# Mutating a nanobody against a DUF5655 domain

The surface this nanobody covered took in a helical stretch of the target from Ile22 to Trp25, the following loop around Asp27 and Val28, and separate patches at Met54 and from Asp77 to Trp79. The target was a DUF5655 domain-containing protein from Bacteroidota. All structures and binding outcomes here were computed, and none was measured.

Target sequence: MRTYHPRLSEAKTWDYIEKRYIANWQDVHERLVELIRHIKSSDYKDRLYGSTSMDKLVISIYNPIDYDKEVLHITFDTWTRKWNFKYFAMPFQKPQFVRTYDEEQGIEKFDNFIKMLKWQKITSL

Starting nanobody: QVQLQESGGGLVQPGGSLRLSCAASGTGASFDSAGWYRQAPGKERELVASIGSRGRTLYAESVEGRFTISRDNVKNTLYLQMNSLKPEDTAMYYCRDFRQPSWGQGTQVTVSS

Co-folded model of the target and the binder:
């Protein structure tokens, strides 16, 4: 068990994240690039903040990203061709939600997952 | 089909070194974009090192400065030089060409005093 220390990670722009995935992974992670483009082209770009760790996409509603707060990890397994979504509600604990989805379902399931977390943009203002 | 064979694992004391090799064979075998994964018991498989088609390398924070990925495209072999090994590096290590949907059997690295 780790000693408790707040952890912050500076968010990157969604343009930066897209460019880094293409540079680092080329067409290997095309599905993650598609998801990033989906985020960029939607209201998500104004509420979601991103970072990366190797091929893991880290998504938060906080900037800087704070691992003492809720965070979503998204990976795509290039062998099984499946998405893996992990939501961490509490620091240093196992993920509260873990979901595996088929390759084709990424965008739809991302939207549903964000809605489940209530992370979508508040449009009443 | 590309077949992968990892080797070079073993038992080593903390601070020791190992060099892993991964031979690729079969039609279309190459390590144009490739990486090393590891999986410890009860933990998720994680990508710890990668090398791209232009030779750019990336490392997980936990191994940066200690591990070095390289390849030999004449021999179709991927390498992982692991230095300053720690008990937390204990895992089954797997290589992968990122464009191929296959696993090797892996090679066990155990770091224990």
């Amino acid at each position: 068990m780790r000693t408790y220390h707040p952890r912050l990670s500076e968010a990157k722009t969604w343009d930066y994240i897209e460019k880094r995935y293409i540079a680092n992974w080329q067409d290997v992670h095309e599905r993650l690039v598609e998801l990033i483009r989906h985020i960029k082209s939607s209201d998500y770009k104004d509420r979601l903040y991103g970072s990366t760790s190797m091929d893991k996409l880290v998504i938060s509603i906080y900037n800087p990203i704070d691992y003492d707060k809720e965070v979503l990890h998204i990976t795509f397994d290039t062998w099984t061709r499946k998405w893996n979504f992990k939501y961490f509600a509490m620091p240093f604990q196992k993920p509260q939600f873990v979901r595996t989805y088929d390759e084709e379902q990424g965008i739809e399931k991302f939207d549903n997952f964000i809605k489940m977390l209530k992370w979508q943009k508040i449009t009443s203002l | 089909q590309v077949q992968l064979q990892e080797s070079g694992g073993g038992l080593v004391q903390p601070g020791g070194s190992l060099r892993l090799s991964c031979a690729a064979s079969g039609t279309g075998a190459s390590f144009d974009s490739a990486g090393w994964y590891r999986q410890a018991p009860g933990k998720e498989r994680e990508l710890v090192a990668s090398i791209g088609s232009r030779g750019r390398t990336l490392y997980a924070e936990s191994v940066e400065g200690r591990f070095t990925i390289s390849r030999d495209n004449v021999k179709n072999t991927l390498y992982l030089q692991m230095n300053s090994l720690k008990p937390e590096d204990t895992a089954m290590y797997y290589c992968r060409d990122f464009r191929q949907p296959s696993w090797g059997q892996g090679t066990q690295v155990t770091v224990s005093s």

Numbering runs sequentially along each chain, with no antibody scheme. Every mutation was in the binder, and each mutant was compared with the parent, meaning the best design up to that point.

## CDR1 and CDR2 around target Trp25

Re: aspartate 32 to valine, serine 50 to tyrosine and leucine 58 to valine, this mutant was predicted to bind far more tightly and became the parent. Tyr50 put a ring against target Trp25, Val58 kept the leucine's contacts with target Asn24, Trp25 and Met54, and position 32 stayed clear of the target. Target Asp27 traded a salt bridge with binder Arg99 for a hydrogen bond with binder Ser53, and binder Phe98 gained a backbone bond to target Thr78. Aromatic packing plausibly helped, but no mutation was isolated.

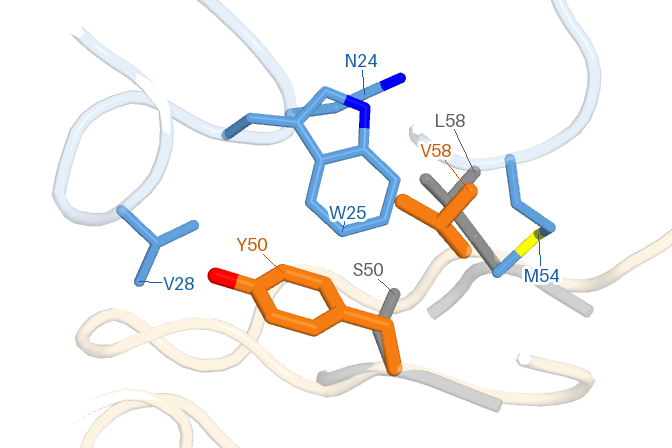
Leucine 58 to valine and serine 50 to tyrosine near target Asn24, Trp25, Val28 and Met54, with old side chains gray, new ones orange and target residues blue. In every panel, a dashed line is a polar contact in that particular model; the text counts only contacts that most of the models share.

The thing to know about serine 33 to proline with serine 53 to lysine is that it weakened predicted binding. Pro33, like the serine, only grazed the target. Lys53 lay against target Asp27 but lost the serine's hydrogen bond and formed no salt bridge, so opposite charges alone seemed insufficient.

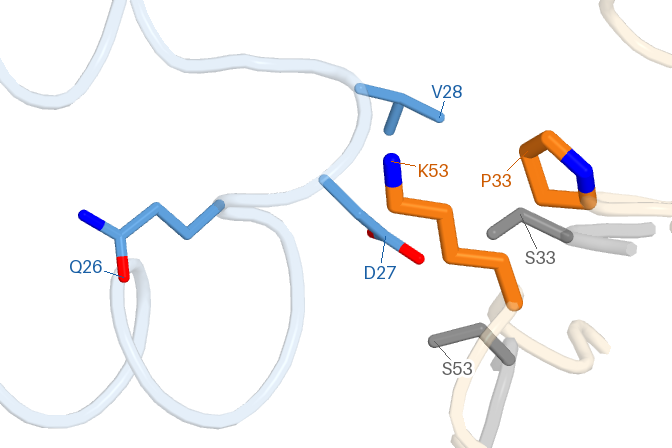
Serine 53 to lysine and serine 33 to proline near target Gln26, Asp27 and Val28.

The mutant with tyrosine 50 to valine, arginine 56 to leucine and valine 58 to aspartate looked like a far worse binder in the prediction. Val50 still reached target Trp25, but Leu56 lost the arginine's hydrogen bond to the target Ala23 backbone. Asp58 gained a salt bridge with target Arg20 while leaving Asn24 and Trp25. Putting a charge beside that greasy patch may have cost more than the bridge returned.

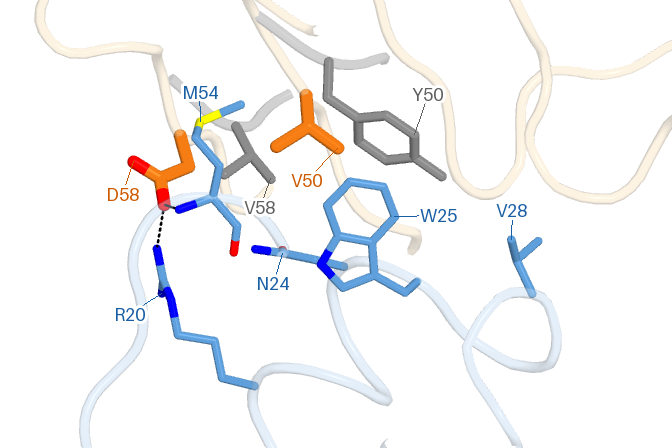
Valine 58 to aspartate and tyrosine 50 to valine near target Arg20, Trp25 and Met54.

Glycine 52 to asparagine left the nanobody a stronger predicted binder, and this mutant became the parent. The glycine had made no lasting contact, whereas the new amide hydrogen-bonded to the backbone of target Ala23 and Asn24. It probably suited the exposed backbone near the helix end.

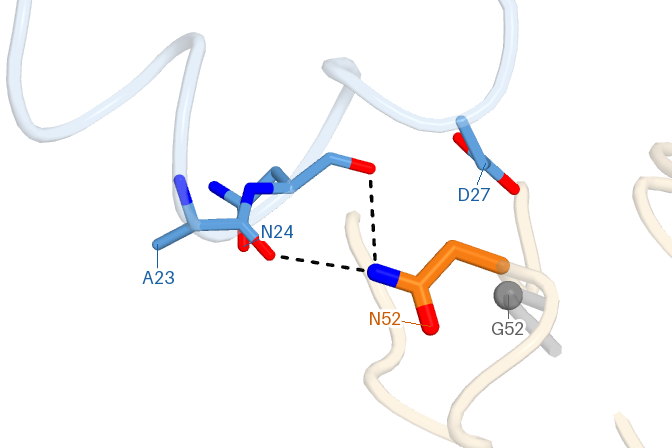
Glycine 52 to asparagine near target Ala23, Asn24 and Asp27.

## The CDRs along target Ala23 to Val28

Serine 33 to alanine, phenylalanine 98 to isoleucine and proline 101 to leucine gave much looser predicted binding. In this parent Ser33 hydrogen-bonded to target Asp27, which alanine could not do. In CDR3, Ile98 kept the contacts with target Val28 and Thr78, and Leu101 stayed on target Trp79. The missing hydroxyl was the visible loss, though the other mutations may have contributed.

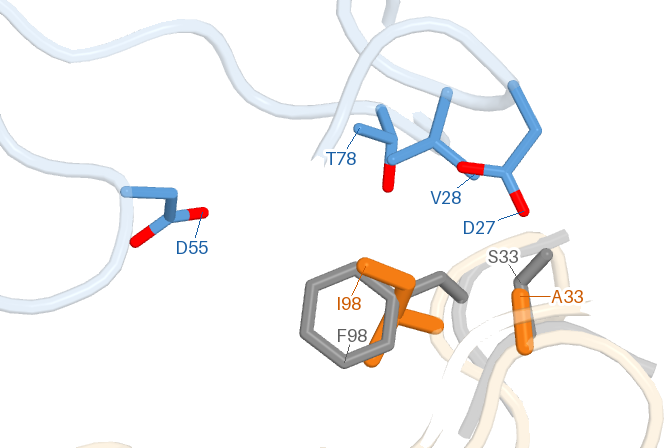
Phenylalanine 98 to isoleucine and serine 33 to alanine near target Asp27, Val28 and Thr78.

Tyrosine 50 to phenylalanine with asparagine 52 to histidine greatly weakened the modelled interaction. Phe50 stayed on target Trp25 without the tyrosine's hydrogen bond to Asp27, while His52 lost the asparagine's hold on the target backbone. Binder Ser53 and Arg99 also lost contacts with target Asp27, suggesting a disturbance beyond the mutated sites.

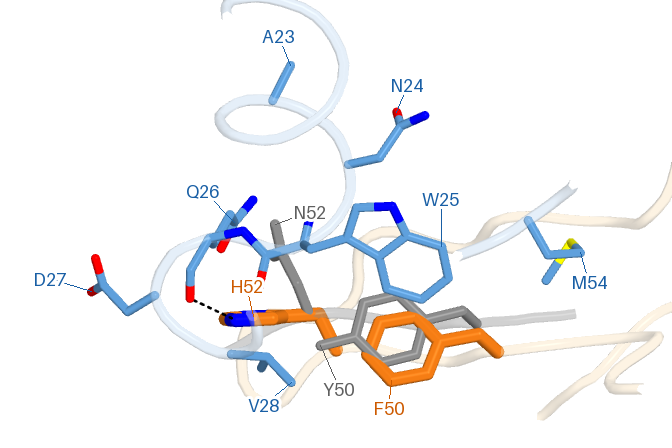
Tyrosine 50 to phenylalanine and asparagine 52 to histidine near target Ala23, Asn24, Trp25 and Asp27.

The arginine 56 to leucine mutant looked like a worse binder in the model. The arginine had rested on target Ala23, but leucine only brushed Ala23 and Asn24. This edge of the site apparently favored the longer, polar side chain.

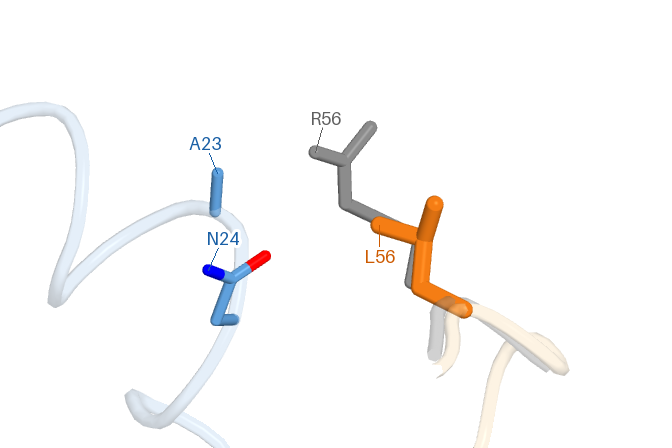
Arginine 56 to leucine near target Ala23 and Asn24.

Tyrosine 50 to phenylalanine with arginine 99 to lysine made a stronger predicted binder, which became the parent. Phe50 gave up the hydrogen bond to target Asp27 but touched Val28 as well as Trp25. Lys99 kept the bond to the target Asp27 backbone and also leaned on Val28. The tyrosine hydroxyl was therefore dispensable here, pointing to His52 as the likelier problem in the earlier Phe50 mutant.

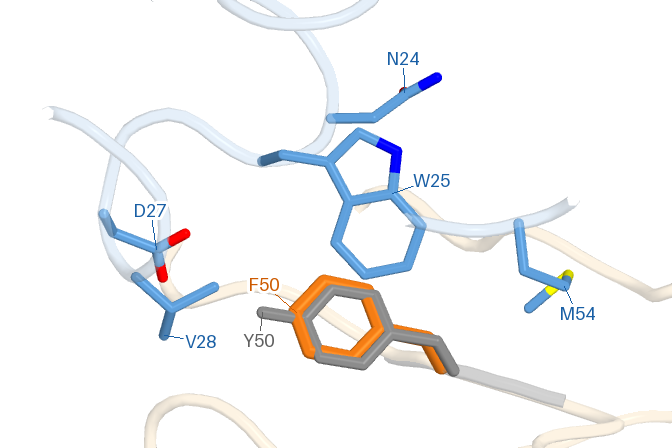
Tyrosine 50 to phenylalanine near target Trp25, Asp27 and Val28.

## CDR3 at target Trp79, and the neighboring loops

Re: serine 53 to threonine, arginine 96 to serine and serine 102 to aspartate, predicted binding was far looser. Thr53 kept the backbone bond to target Asp27 but lost the side-chain one, and Asp102 lost a faint contact with target Trp79. Arg96 had formed a salt bridge with target Asp77, hydrogen-bonded to Thr78 and lain against Trp79. Serine did none of this, making it the leading suspect.

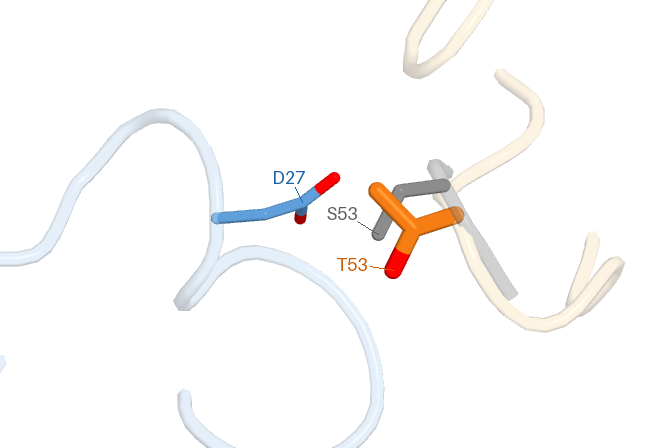
Serine 53 to threonine beside target Asp27.

The thing to know about aspartate 97 to alanine is that it weakened the computed interaction. The backbone bond to target Trp79 survived, although binder Ser53 fitted less closely against target Asp27. The contacts explained little; perhaps the aspartate helped shape CDR3.

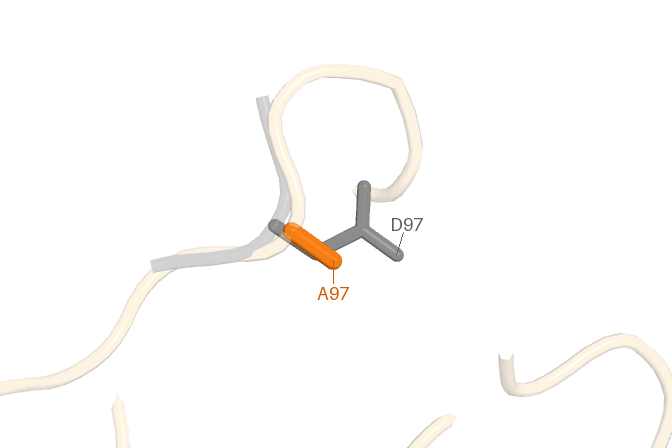
Aspartate 97 to alanine, with no target residue close enough to be drawn.

The mutant carrying serine 33 to phenylalanine, serine 53 to asparagine and proline 101 to methionine looked far worse in predicted binding. Both serines had hydrogen-bonded to target Asp27. Instead, Phe33 lay against target Gln26 and Val28, and Asn53 bonded to Gln26, while Met101 stayed on target Trp79. Binder Arg54 also lost its bonds to the target Ile22 and Ala23 backbone, so the extra bulk may have displaced CDR2.

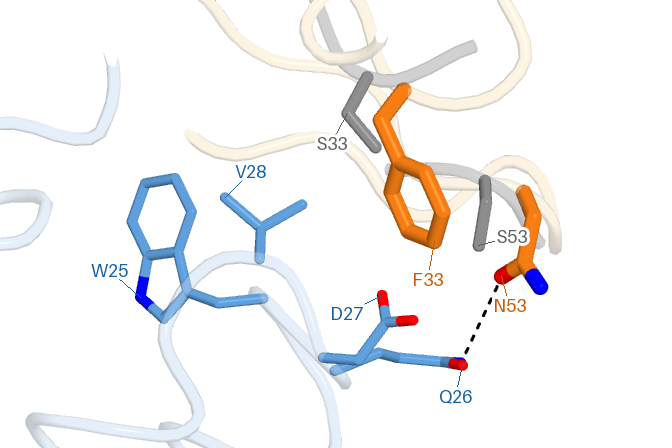
Serine 33 to phenylalanine and serine 53 to asparagine near target Gln26, Asp27 and Val28.

Aspartate 97 to lysine, lysine 99 to arginine and proline 101 to asparagine left a weaker predicted binder. Lys97 lost the backbone bond to target Trp79, while Asn101 added a hydrogen bond to that residue. Arg99 gained a salt bridge with target Glu30, but left Val28 and approached the positive Arg81. The new polar contacts apparently did not cover the losses.

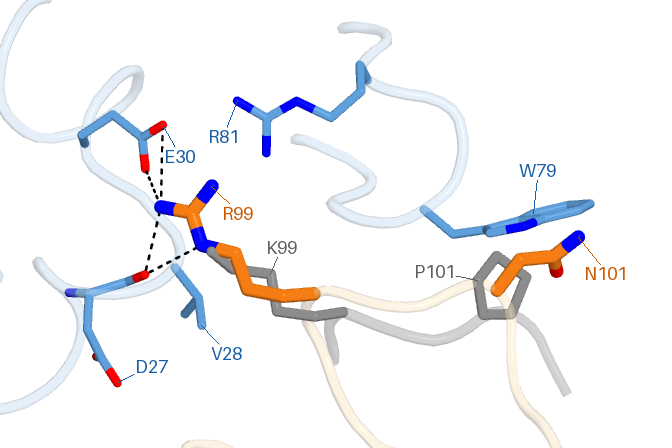
Lysine 99 to arginine and proline 101 to asparagine near target Val28, Glu30, Trp79 and Arg81.

## CDR2 and CDR3 on either side of target Val28

Phenylalanine 50 to methionine with tyrosine 59 to phenylalanine was predicted to bind much more loosely. Met50 touched target Asn24 and Trp25 but no longer Val28, while position 59 skimmed target Met54 as before. Binder Asp97 also lost its bond to target Trp79. A flexible chain probably filled the space less well than a ring.

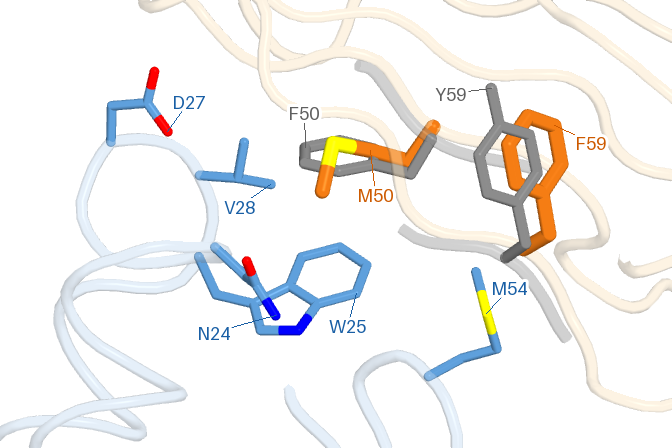
Phenylalanine 50 to methionine and tyrosine 59 to phenylalanine near target Trp25, Val28 and Met54.

Aspartate 97 to glutamate with serine 102 to methionine left the predicted interaction about the same, and the parent stayed. Glu97 preserved the negative charge and the backbone bond to target Trp79, while Met102, like the serine, only skirted that residue.

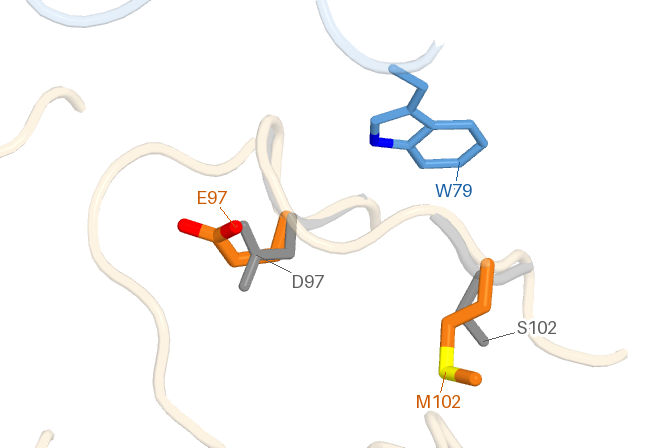
Aspartate 97 to glutamate and serine 102 to methionine near target Trp79.

The mutant with asparagine 52 to arginine, aspartate 97 to glutamate and proline 101 to threonine looked like a far worse binder in the model. Arg52 bonded to the backbone of target Ala23 but not Asn24, and binder Ser33 and Ser53 lost bonds to target Asp27. Thr101 stayed on target Trp79, while Glu97 let go of it. Since glutamate had just been tolerated, crowding at position 52 seemed the likelier cause.

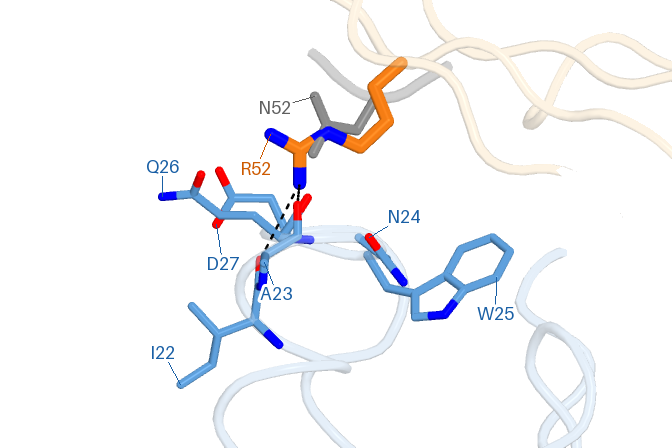
Asparagine 52 to arginine near target Ala23, Asn24 and Asp27.

Phenylalanine 98 to leucine left the nanobody a weaker predicted binder. Leucine kept the contact with target Val28 and the backbone bond to Thr78. However, binder Phe50 slipped off target Val28, and binder Arg96 lost its salt bridge with target Asp77. The ring may have braced its neighbors.

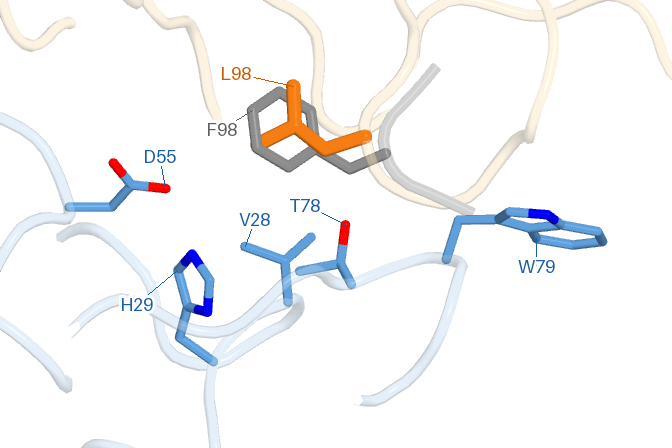
Phenylalanine 98 to leucine near target Val28, Thr78 and Trp79.

Re: valine 58 to alanine, phenylalanine 98 to methionine and serine 102 to asparagine, modelled binding was far looser. Ala58 scarcely reached target Asn24, Trp25 and Met54, where valine had sat snugly, and Asn102 made no lasting contact. Met98 kept its own contacts but brought the same neighboring losses as leucine, again suggesting a role for the ring.

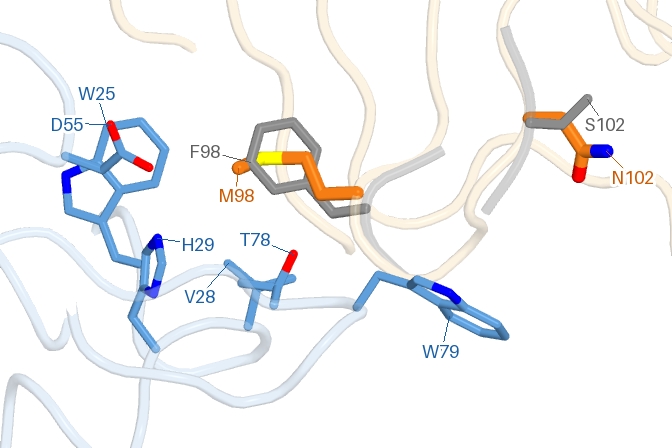
Phenylalanine 98 to methionine and serine 102 to asparagine near target Val28, Thr78 and Trp79.

## The whole interface

The best design carried Val32, Phe50, Asn52, Val58 and Lys99. It was predicted to bind far better than the start, with a confidently modelled interface.

Final nanobody: QVQLQESGGGLVQPGGSLRLSCAASGTGASFVSAGWYRQAPGKERELVAFINSRGRTVYAESVEGRFTISRDNVKNTLYLQMNSLKPEDTAMYYCRDFKQPSWGQGTQVTVSS

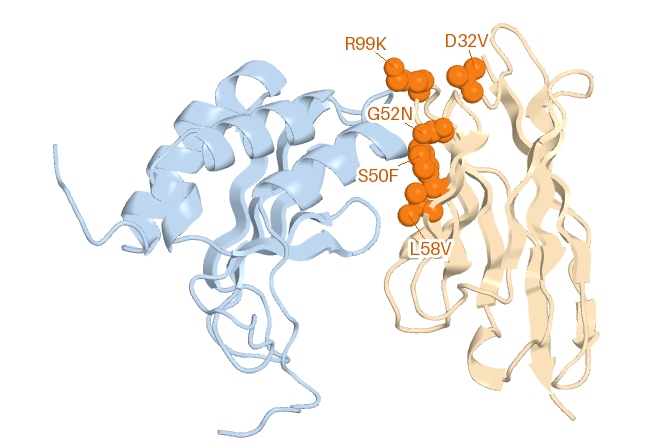
The final complex, with the target pale blue, the binder pale orange and side chains that differ from the start as orange spheres.

The predictions favored a hydrophobic center over target Trp25, Val28 and Met54, with binder rings at 50 and 98 and valine at 58, flanked by framework Leu47 and Ala60. Around it they favored compact hydrogen-bonding side chains: binder Asn52 for the target helix backbone, and Ser33 and Ser53 for target Asp27. Binder Arg56 suited target Ala23, Lys99 suited target Val28, and Arg96 spanned target Asp77 to Trp79. Binder position 97 did best when acidic, and 102 appeared to tolerate methionine.

The predictions argued against bulk at binder positions 33, 52 and 53, losing either ring, shrinking or charging 58, and trading close packing for a peripheral salt bridge. Several of those warnings came from combined mutations, so they were less certain than the single-mutation results for Asn52, Arg56, Asp97 and Phe98.